# A helical minibinder against a Streptomyces DUF1870 family protein

The starting design was a minibinder of 77 residues that laid two helices against its target, a DUF1870 family protein from Streptomyces. Binding was never measured, and every structure and outcome described here came from computational prediction.

Target sequence: MTPAAFKTTREMLGLSDGWLADHLGVSSRTVRNWEAGKYPVPHGVEVQMDALKRETRAEVDRLVASLHGKPAPQLATYRNDADYQAANPESKFPASWHRAVVARVALQMPAVGIVYAEENAGLKDGE

Starting binder sequence: SIAKEIQKIIIALFDLATTVERPLVKRLKELKAEGASKEAIKEVKDQLEEIYDILDYLYKALEKAKKLQKKLEGESD

Folding the sequences together gives this model.
């Protein structure tokens, strides 16, 4: 895995270097040095990056399936980790990852409306 | 080639350094979470810095081995 592929994959998944460092059990310095090309990316790390890509694809597919056939579908996402984790306590991922998931859903389903969960609550109140 | 075999060995040393880094990163998190002394935390941080110094030397060695490979391939052509 090249430094460019490593950095592009991390960014594409909406993961910070700090989150990824914690997930991999290394320092943020090590993650930055992989991205800079100072350290070669280990094969075991490449395997873990591929696993993260598969998990992300699985969630995109689940959401697409759940919205299939709905007229004017809406999909909630989150401003920050606290809001995301409160609504999704079982998720290991940050809110930025979820926003990246939702963006991919919208690429497959152009009619999807993307809102923050708090905006849905406000819209219900303003009906 | 010798240059390629040297590169393979250096890359394997980078992989080993990751296996040594992981328990030290875990230990540092544990010490911080239990409110350990600044001295105990510093000792683990110093061990991590020793690993990063070694990695910096391996980086320089890898760059030299790549340059040697390029020279040998150019002379073979």
């Amino acid at each position: 895995m090249t430094p460019a592929a490593f950095k592009t994959t991390r960014e594409m998944l909406g993961l910070s270097d700090g989150w990824l460092a914690d997930h991999l059990g290394v320092s943020s310095r090590t993650v930055r040095n992989w991205e800079a090309g100072k350290y070669p990316v280990p094969h075991g790390v490449e395997v873990q990056m591929d696993a993260l890509k598969r998990e992300t694809r699985a969630e995109v597919d689940r959401l697409v399936a759940s919205l299939h056939g709905k007229p004017a579908p809406q999909l909630a996402t989150y401003r920050n980790d606290a809001d995301y984790q409160a609504a999704n306590p079982e998720s290991k991922f940050p809110a930025s990852w979820h926003r990246a998931v939702v963006a991919r859903v919208a690429l497959q389903m152009p009619a999807v409306g993307i809102v923050y969960a708090e905006e849905n609550a406000g819209l219900k109140d303003g009906e | 080639s010798i240059a390629k075999e040297i590169q393979k060995i250096i890359i394997a040393l980078f992989d080993l350094a990751t296996t040594v880094e992981r328990p030290l990163v875990k230990r540092l998190k544990e010490l911080k979470a239990e409110g350990a002394s600044k001295e105990a935390i510093k000792e683990v941080k110093d061990q991590l810095e020793e690993i990063y110094d070694i990695l910096d030397y391996l980086y320089k060695a890898l760059e030299k081995a790549k340059k040697l490979q390029k020279k040998l391939e150019g002379e073979s052509d």

On the binder's first helix, F14 rested against the target's loop residues Y39 and P40, and D15 against P42. Binder E21, R22 and V25 met the target's stretch from L24 to T30, while binder K29 formed a salt bridge with target D22. On the second helix, E49 and D56 paired with target R29, and D56 also with K38. Binder Y52 met target S27 and R29, L55 met Y39, and Y59 met K38. Each trial was made on the current lead, the best design up to that point, and judged against it.

Trial 1. The substitution L55I altered a second-helix leucine that lay against target Y39. Predicted affinity decreased sharply, and the starting design remained the current lead. The complex could not be modelled reliably, so no new contacts could be read. Isoleucine branches next to the backbone, and that shape may have fitted poorly beside the tyrosine ring.

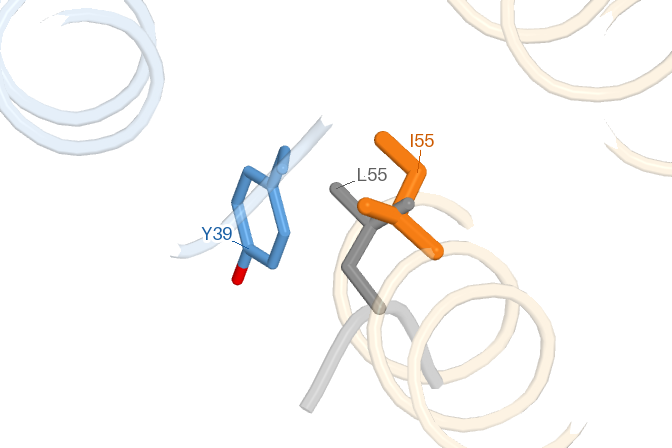
L55I beside target Y39, with the old side chain in gray, the new one in orange and the target's residues in blue. Throughout, dashed lines are the polar contacts of just the one model drawn; the text follows the consensus of the predictions, so the two can differ.

Trial 2. E21H replaced a first-helix glutamate that touched target V26 and T30 and hydrogen-bonded to T30 and to both the side chain and backbone of S27. A large decrease in predicted affinity followed, and the substitution was dropped. The binder's placement became uncertain. A carboxylate can accept several hydrogen bonds at once, an arrangement that a histidine ring probably could not reproduce.

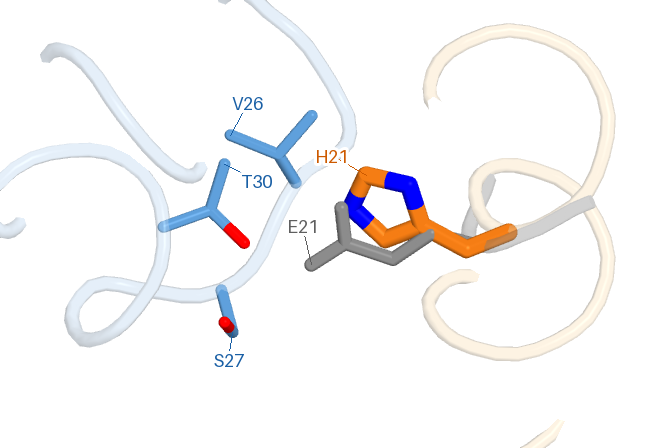
E21H with target V26, S27 and T30.

Trial 3. E21A cut the same glutamate, with its bonds to target S27 and T30, back to a methyl group. Predicted affinity again fell steeply, leaving the current lead in place. No dependable binding geometry emerged. Since a small replacement fared as badly as a ring, the loss of the carboxylate seemed a likelier cause than crowding.

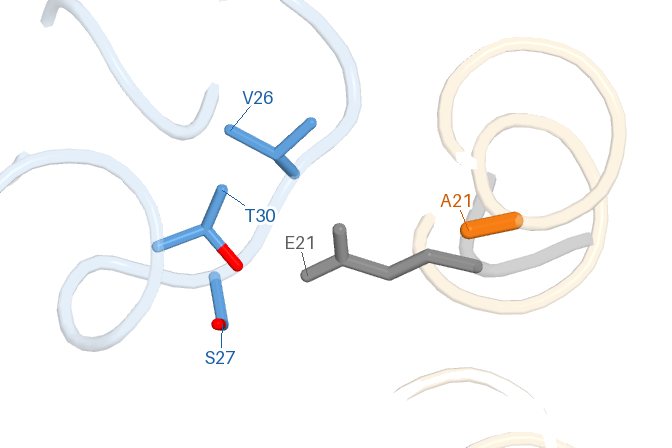
E21A with target V26, S27 and T30.

Trial 4. Y52F removed the hydroxyl from a second-helix tyrosine that hydrogen-bonded to target S27 and leaned on R29. Predicted affinity increased, and this design became the current lead. F52 kept the contact with R29 and added one with target Y39. The hydrogen bond was apparently dispensable, and without it the ring may have been freer to settle between those two side chains.

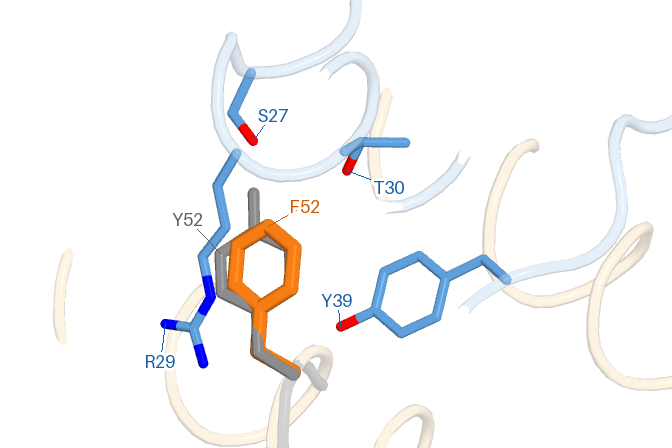
Y52F among target S27, R29, T30 and Y39.

Trial 5. L55M exchanged the leucine facing target Y39 for methionine. The result was an increase in predicted affinity, and M55 was carried forward. It still lay against Y39, and binder F52 now reached target S27. Binder D15 lost its contact with target P42, R22 its contact with G25, and E21 its bond to the S27 side chain. A flexible, unbranched chain plausibly followed the tyrosine ring better than either leucine or isoleucine.

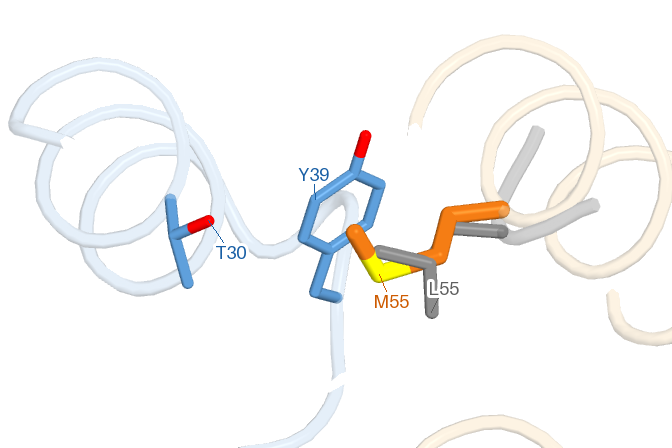
L55M with target T30 and Y39.

Trial 6. R22M and L72E were made together. Binder R22, on the first helix, had hydrogen-bonded to the backbone of target L24, whereas L72, on the second, had no persistent contact with the target. Predicted affinity rose, and both substitutions entered the current lead. M22 gave up the hydrogen bond and lay against target V26, while E72 stayed out of the interface. The new nonpolar contact may have helped, but neither substitution was tested alone.

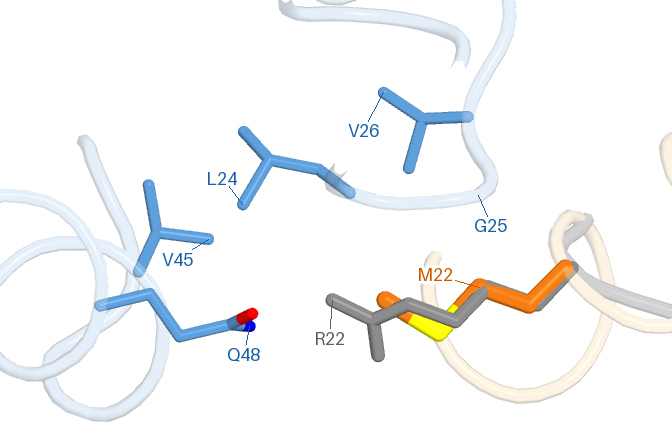
R22M with target L24, G25, V26, V45 and Q48.

Trial 7. I11V shortened a first-helix side chain that touched target P40. Predicted affinity was essentially unchanged, and the current lead kept I11. Valine still reached the proline, which suggested that the extra carbon of isoleucine contributed little.

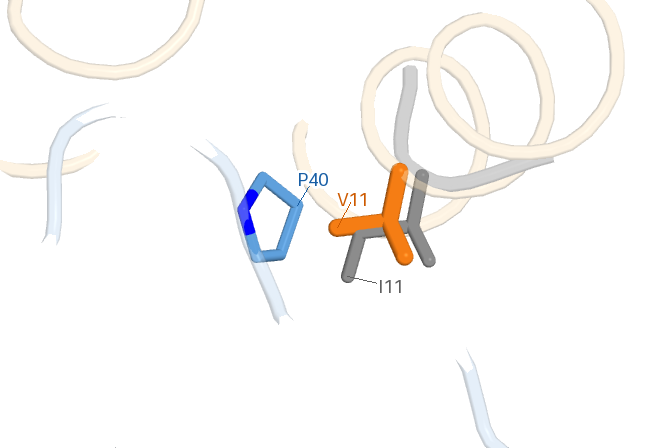
I11V next to target P40.

Trial 8. E21A was applied to the current lead, in which the glutamate touched target V26 and bonded to T30 and the backbone of S27. Predicted affinity decreased greatly, so E21 stayed. The binder adopted a different pose, with A21 making no lasting contact. The glutamate's hydrogen bonds appeared to fix the binder's position, a role the gains elsewhere had not taken over.

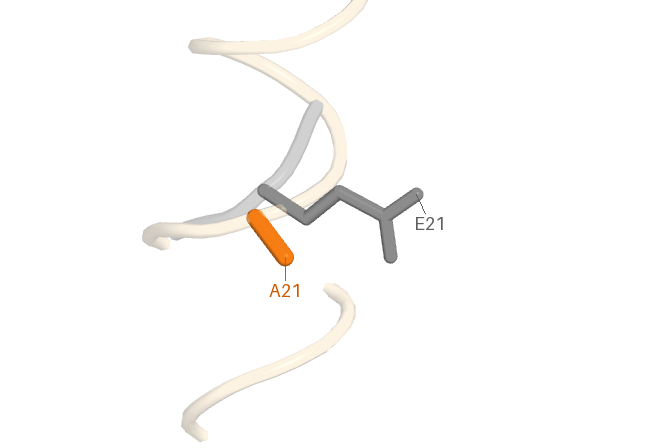
E21A, with the old binder laid onto the new pose and no target residue close enough to be drawn.

Trial 9. M22K and V25Q changed two nonpolar residues on the first helix. Binder M22 had touched target V26, and binder V25 had covered target G25, V26 and S27. The pair caused a large decrease in predicted affinity and was discarded. Both new side chains kept those partners, and E21 regained its bond to the S27 side chain, but binder F52 lost touch with target S27 and Y39. Polar groups may have been costly to bury against this loop, though the loss could not be assigned to either substitution.

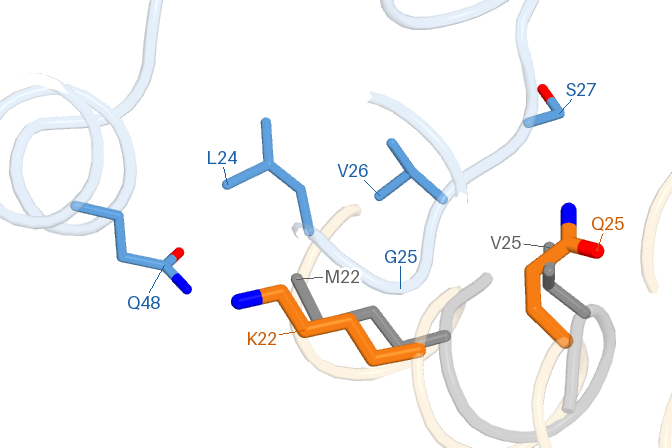
V25Q and M22K with target L24, G25, V26, S27 and Q48.

Trial 10. K29H replaced the first-helix lysine that formed a salt bridge with target D22. Predicted affinity held about level, and the lysine was retained. H29 only grazed the aspartate, so the salt bridge seemed to be worth little, as is common for ion pairs exposed to water.

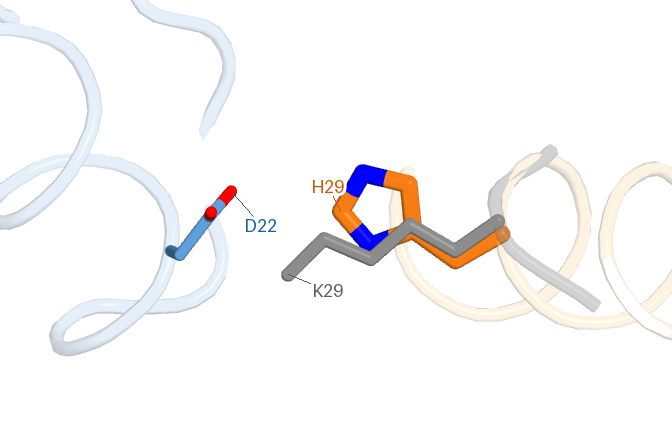
K29H near target D22.

Trial 11. F52M put a flexible chain in place of the binder ring that touched target S27, R29 and Y39. This decreased predicted affinity, and F52 was kept. Methionine reached R29 and Y39 but not S27, whose side chain bonded to binder E21 again. Taken with the tyrosine result, this suggested that the site preferred a broad, flat ring without a polar tip.

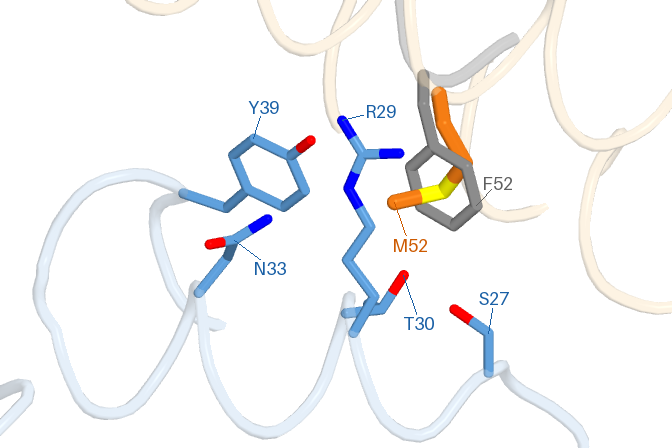
F52M among target S27, R29, T30, N33 and Y39.

Trial 12. E21K, K29R, F52S and Y59H were combined. Binder E21 had bonded to target S27 and T30, K29 had paired with D22, F52 had touched S27, R29 and Y39, and Y59 had rested on K38. Predicted affinity dropped drastically, and none of the four was adopted. The model found no trustworthy arrangement of the complex. Losing the glutamate or the phenyl ring could have explained this, given earlier trials, but the separate effects were unresolved.

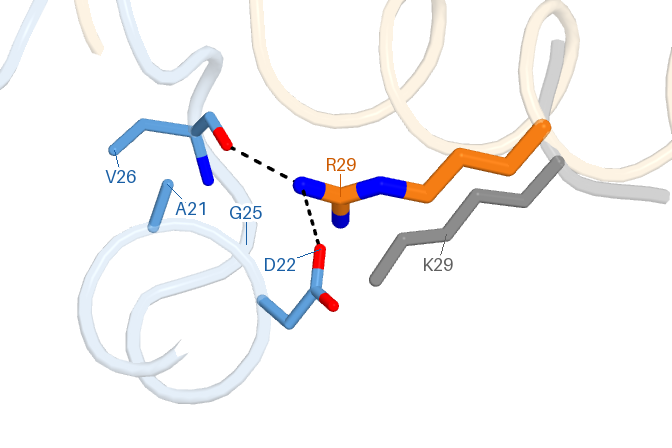
K29R with target A21, D22, G25 and V26.

Trial 13. M22F placed an aromatic ring where the binder's methionine met target V26. Predicted affinity decreased, and the current lead stood. F22 touched target G25 instead of V26, while binder E21 recovered its bond to the S27 side chain. Nonpolar character alone was apparently insufficient here, and the rigid ring may have fitted less well than a flexible chain.

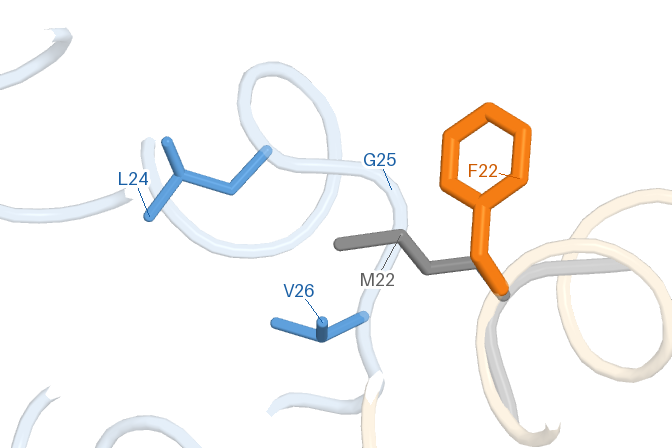
M22F with target L24, G25 and V26.

Trial 14. T18V, Y59H, K64A and K70R were introduced at once. On the first helix, T18 had brushed target V26. On the second, Y59 had lain against target K38, while K64 and K70 made no regular contact. Predicted affinity increased, and all four passed into the current lead. H59 kept the K38 contact and added a hydrogen bond to its backbone. V18 lightly touched target V26 and W34, binder M22 lost its contact with V26, and A64 and R70 remained outside the interface. The backbone bond was a plausible source of the gain, although no trial isolated it.

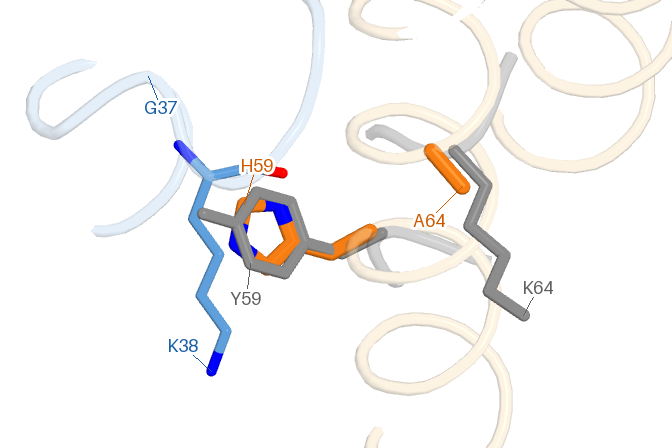
Y59H and K64A, with target G37 and K38.

Trial 15. E73D shortened an acidic residue near the end of the second helix that did not engage the target. There was no appreciable change in predicted affinity, and E73 was kept. D73 likewise stayed clear of the target. Binder M22 touched target V26 again, a distant shift that the contacts did not explain.

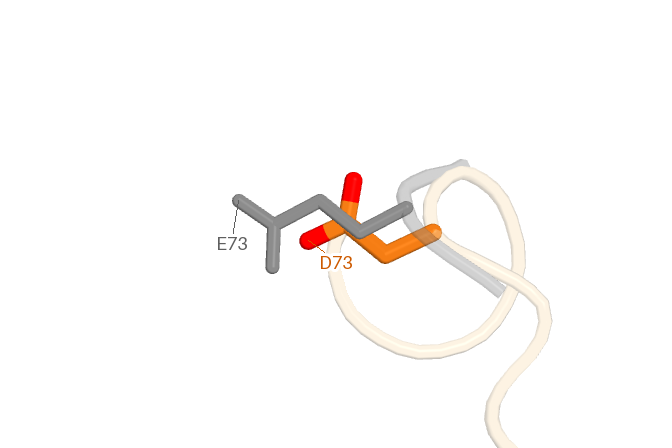
E73D, with no target residue close enough to be drawn.

Trial 16. K60P put proline into the second helix, replacing a lysine with no sustained target contact. Predicted affinity stayed about the same, and the substitution was not taken up. The binder's proline did not engage the target either, and the contact between binder M22 and target V26 reappeared. Proline usually strains a helix, so this neutral result said little about the stability of the fold.

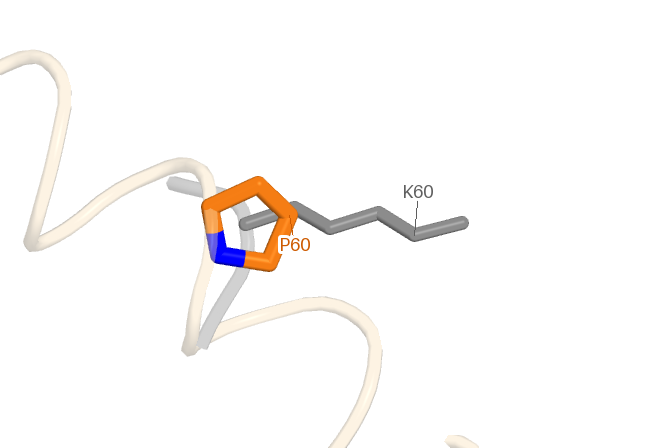
K60P, with no target residue close enough to be drawn.

The best design overall came from trial 14 and carried T18V, R22M, Y52F, L55M, Y59H, K64A, K70R and L72E. Its predicted affinity was far higher than that of the starting design, and its interface was modelled with confidence.

Final binder sequence: SIAKEIQKIIIALFDLAVTVEMPLVKRLKELKAEGASKEAIKEVKDQLEEIFDIMDYLHKALEAAKKLQRKEEGESD

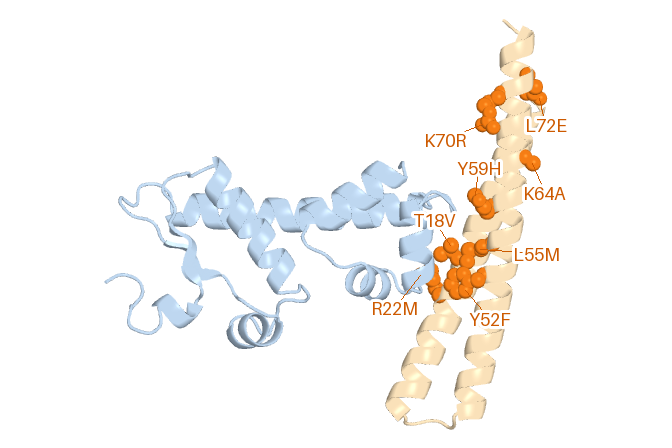
The whole final complex, with the target in pale blue, the binder in pale orange and the side chains that differ from the start as orange spheres.

For this target, the predictions favored a glutamate at binder position 21, hydrogen-bonded to T30 and the backbone of S27. They also favored nonpolar side chains around target Y39: phenylalanine at 52 and methionine at 55, alongside the unvaried F14. Beside the target's G25–S27 loop, methionine at 22 and valine at 25 were preferred to a polar pair. Histidine at 59 bonded to the backbone of target K38, although it improved the design only as part of a group. Binder E49 and D56 supplied acidic partners for target R29, and D56 also for K38, but neither was varied. Positions 11, 29, 60 and 73 tolerated the substitutions tried. The changes to avoid, according to the predictions, were replacing E21, putting isoleucine at 55, giving up the plain phenyl ring at 52, placing phenylalanine at 22, and making 22 and 25 polar together.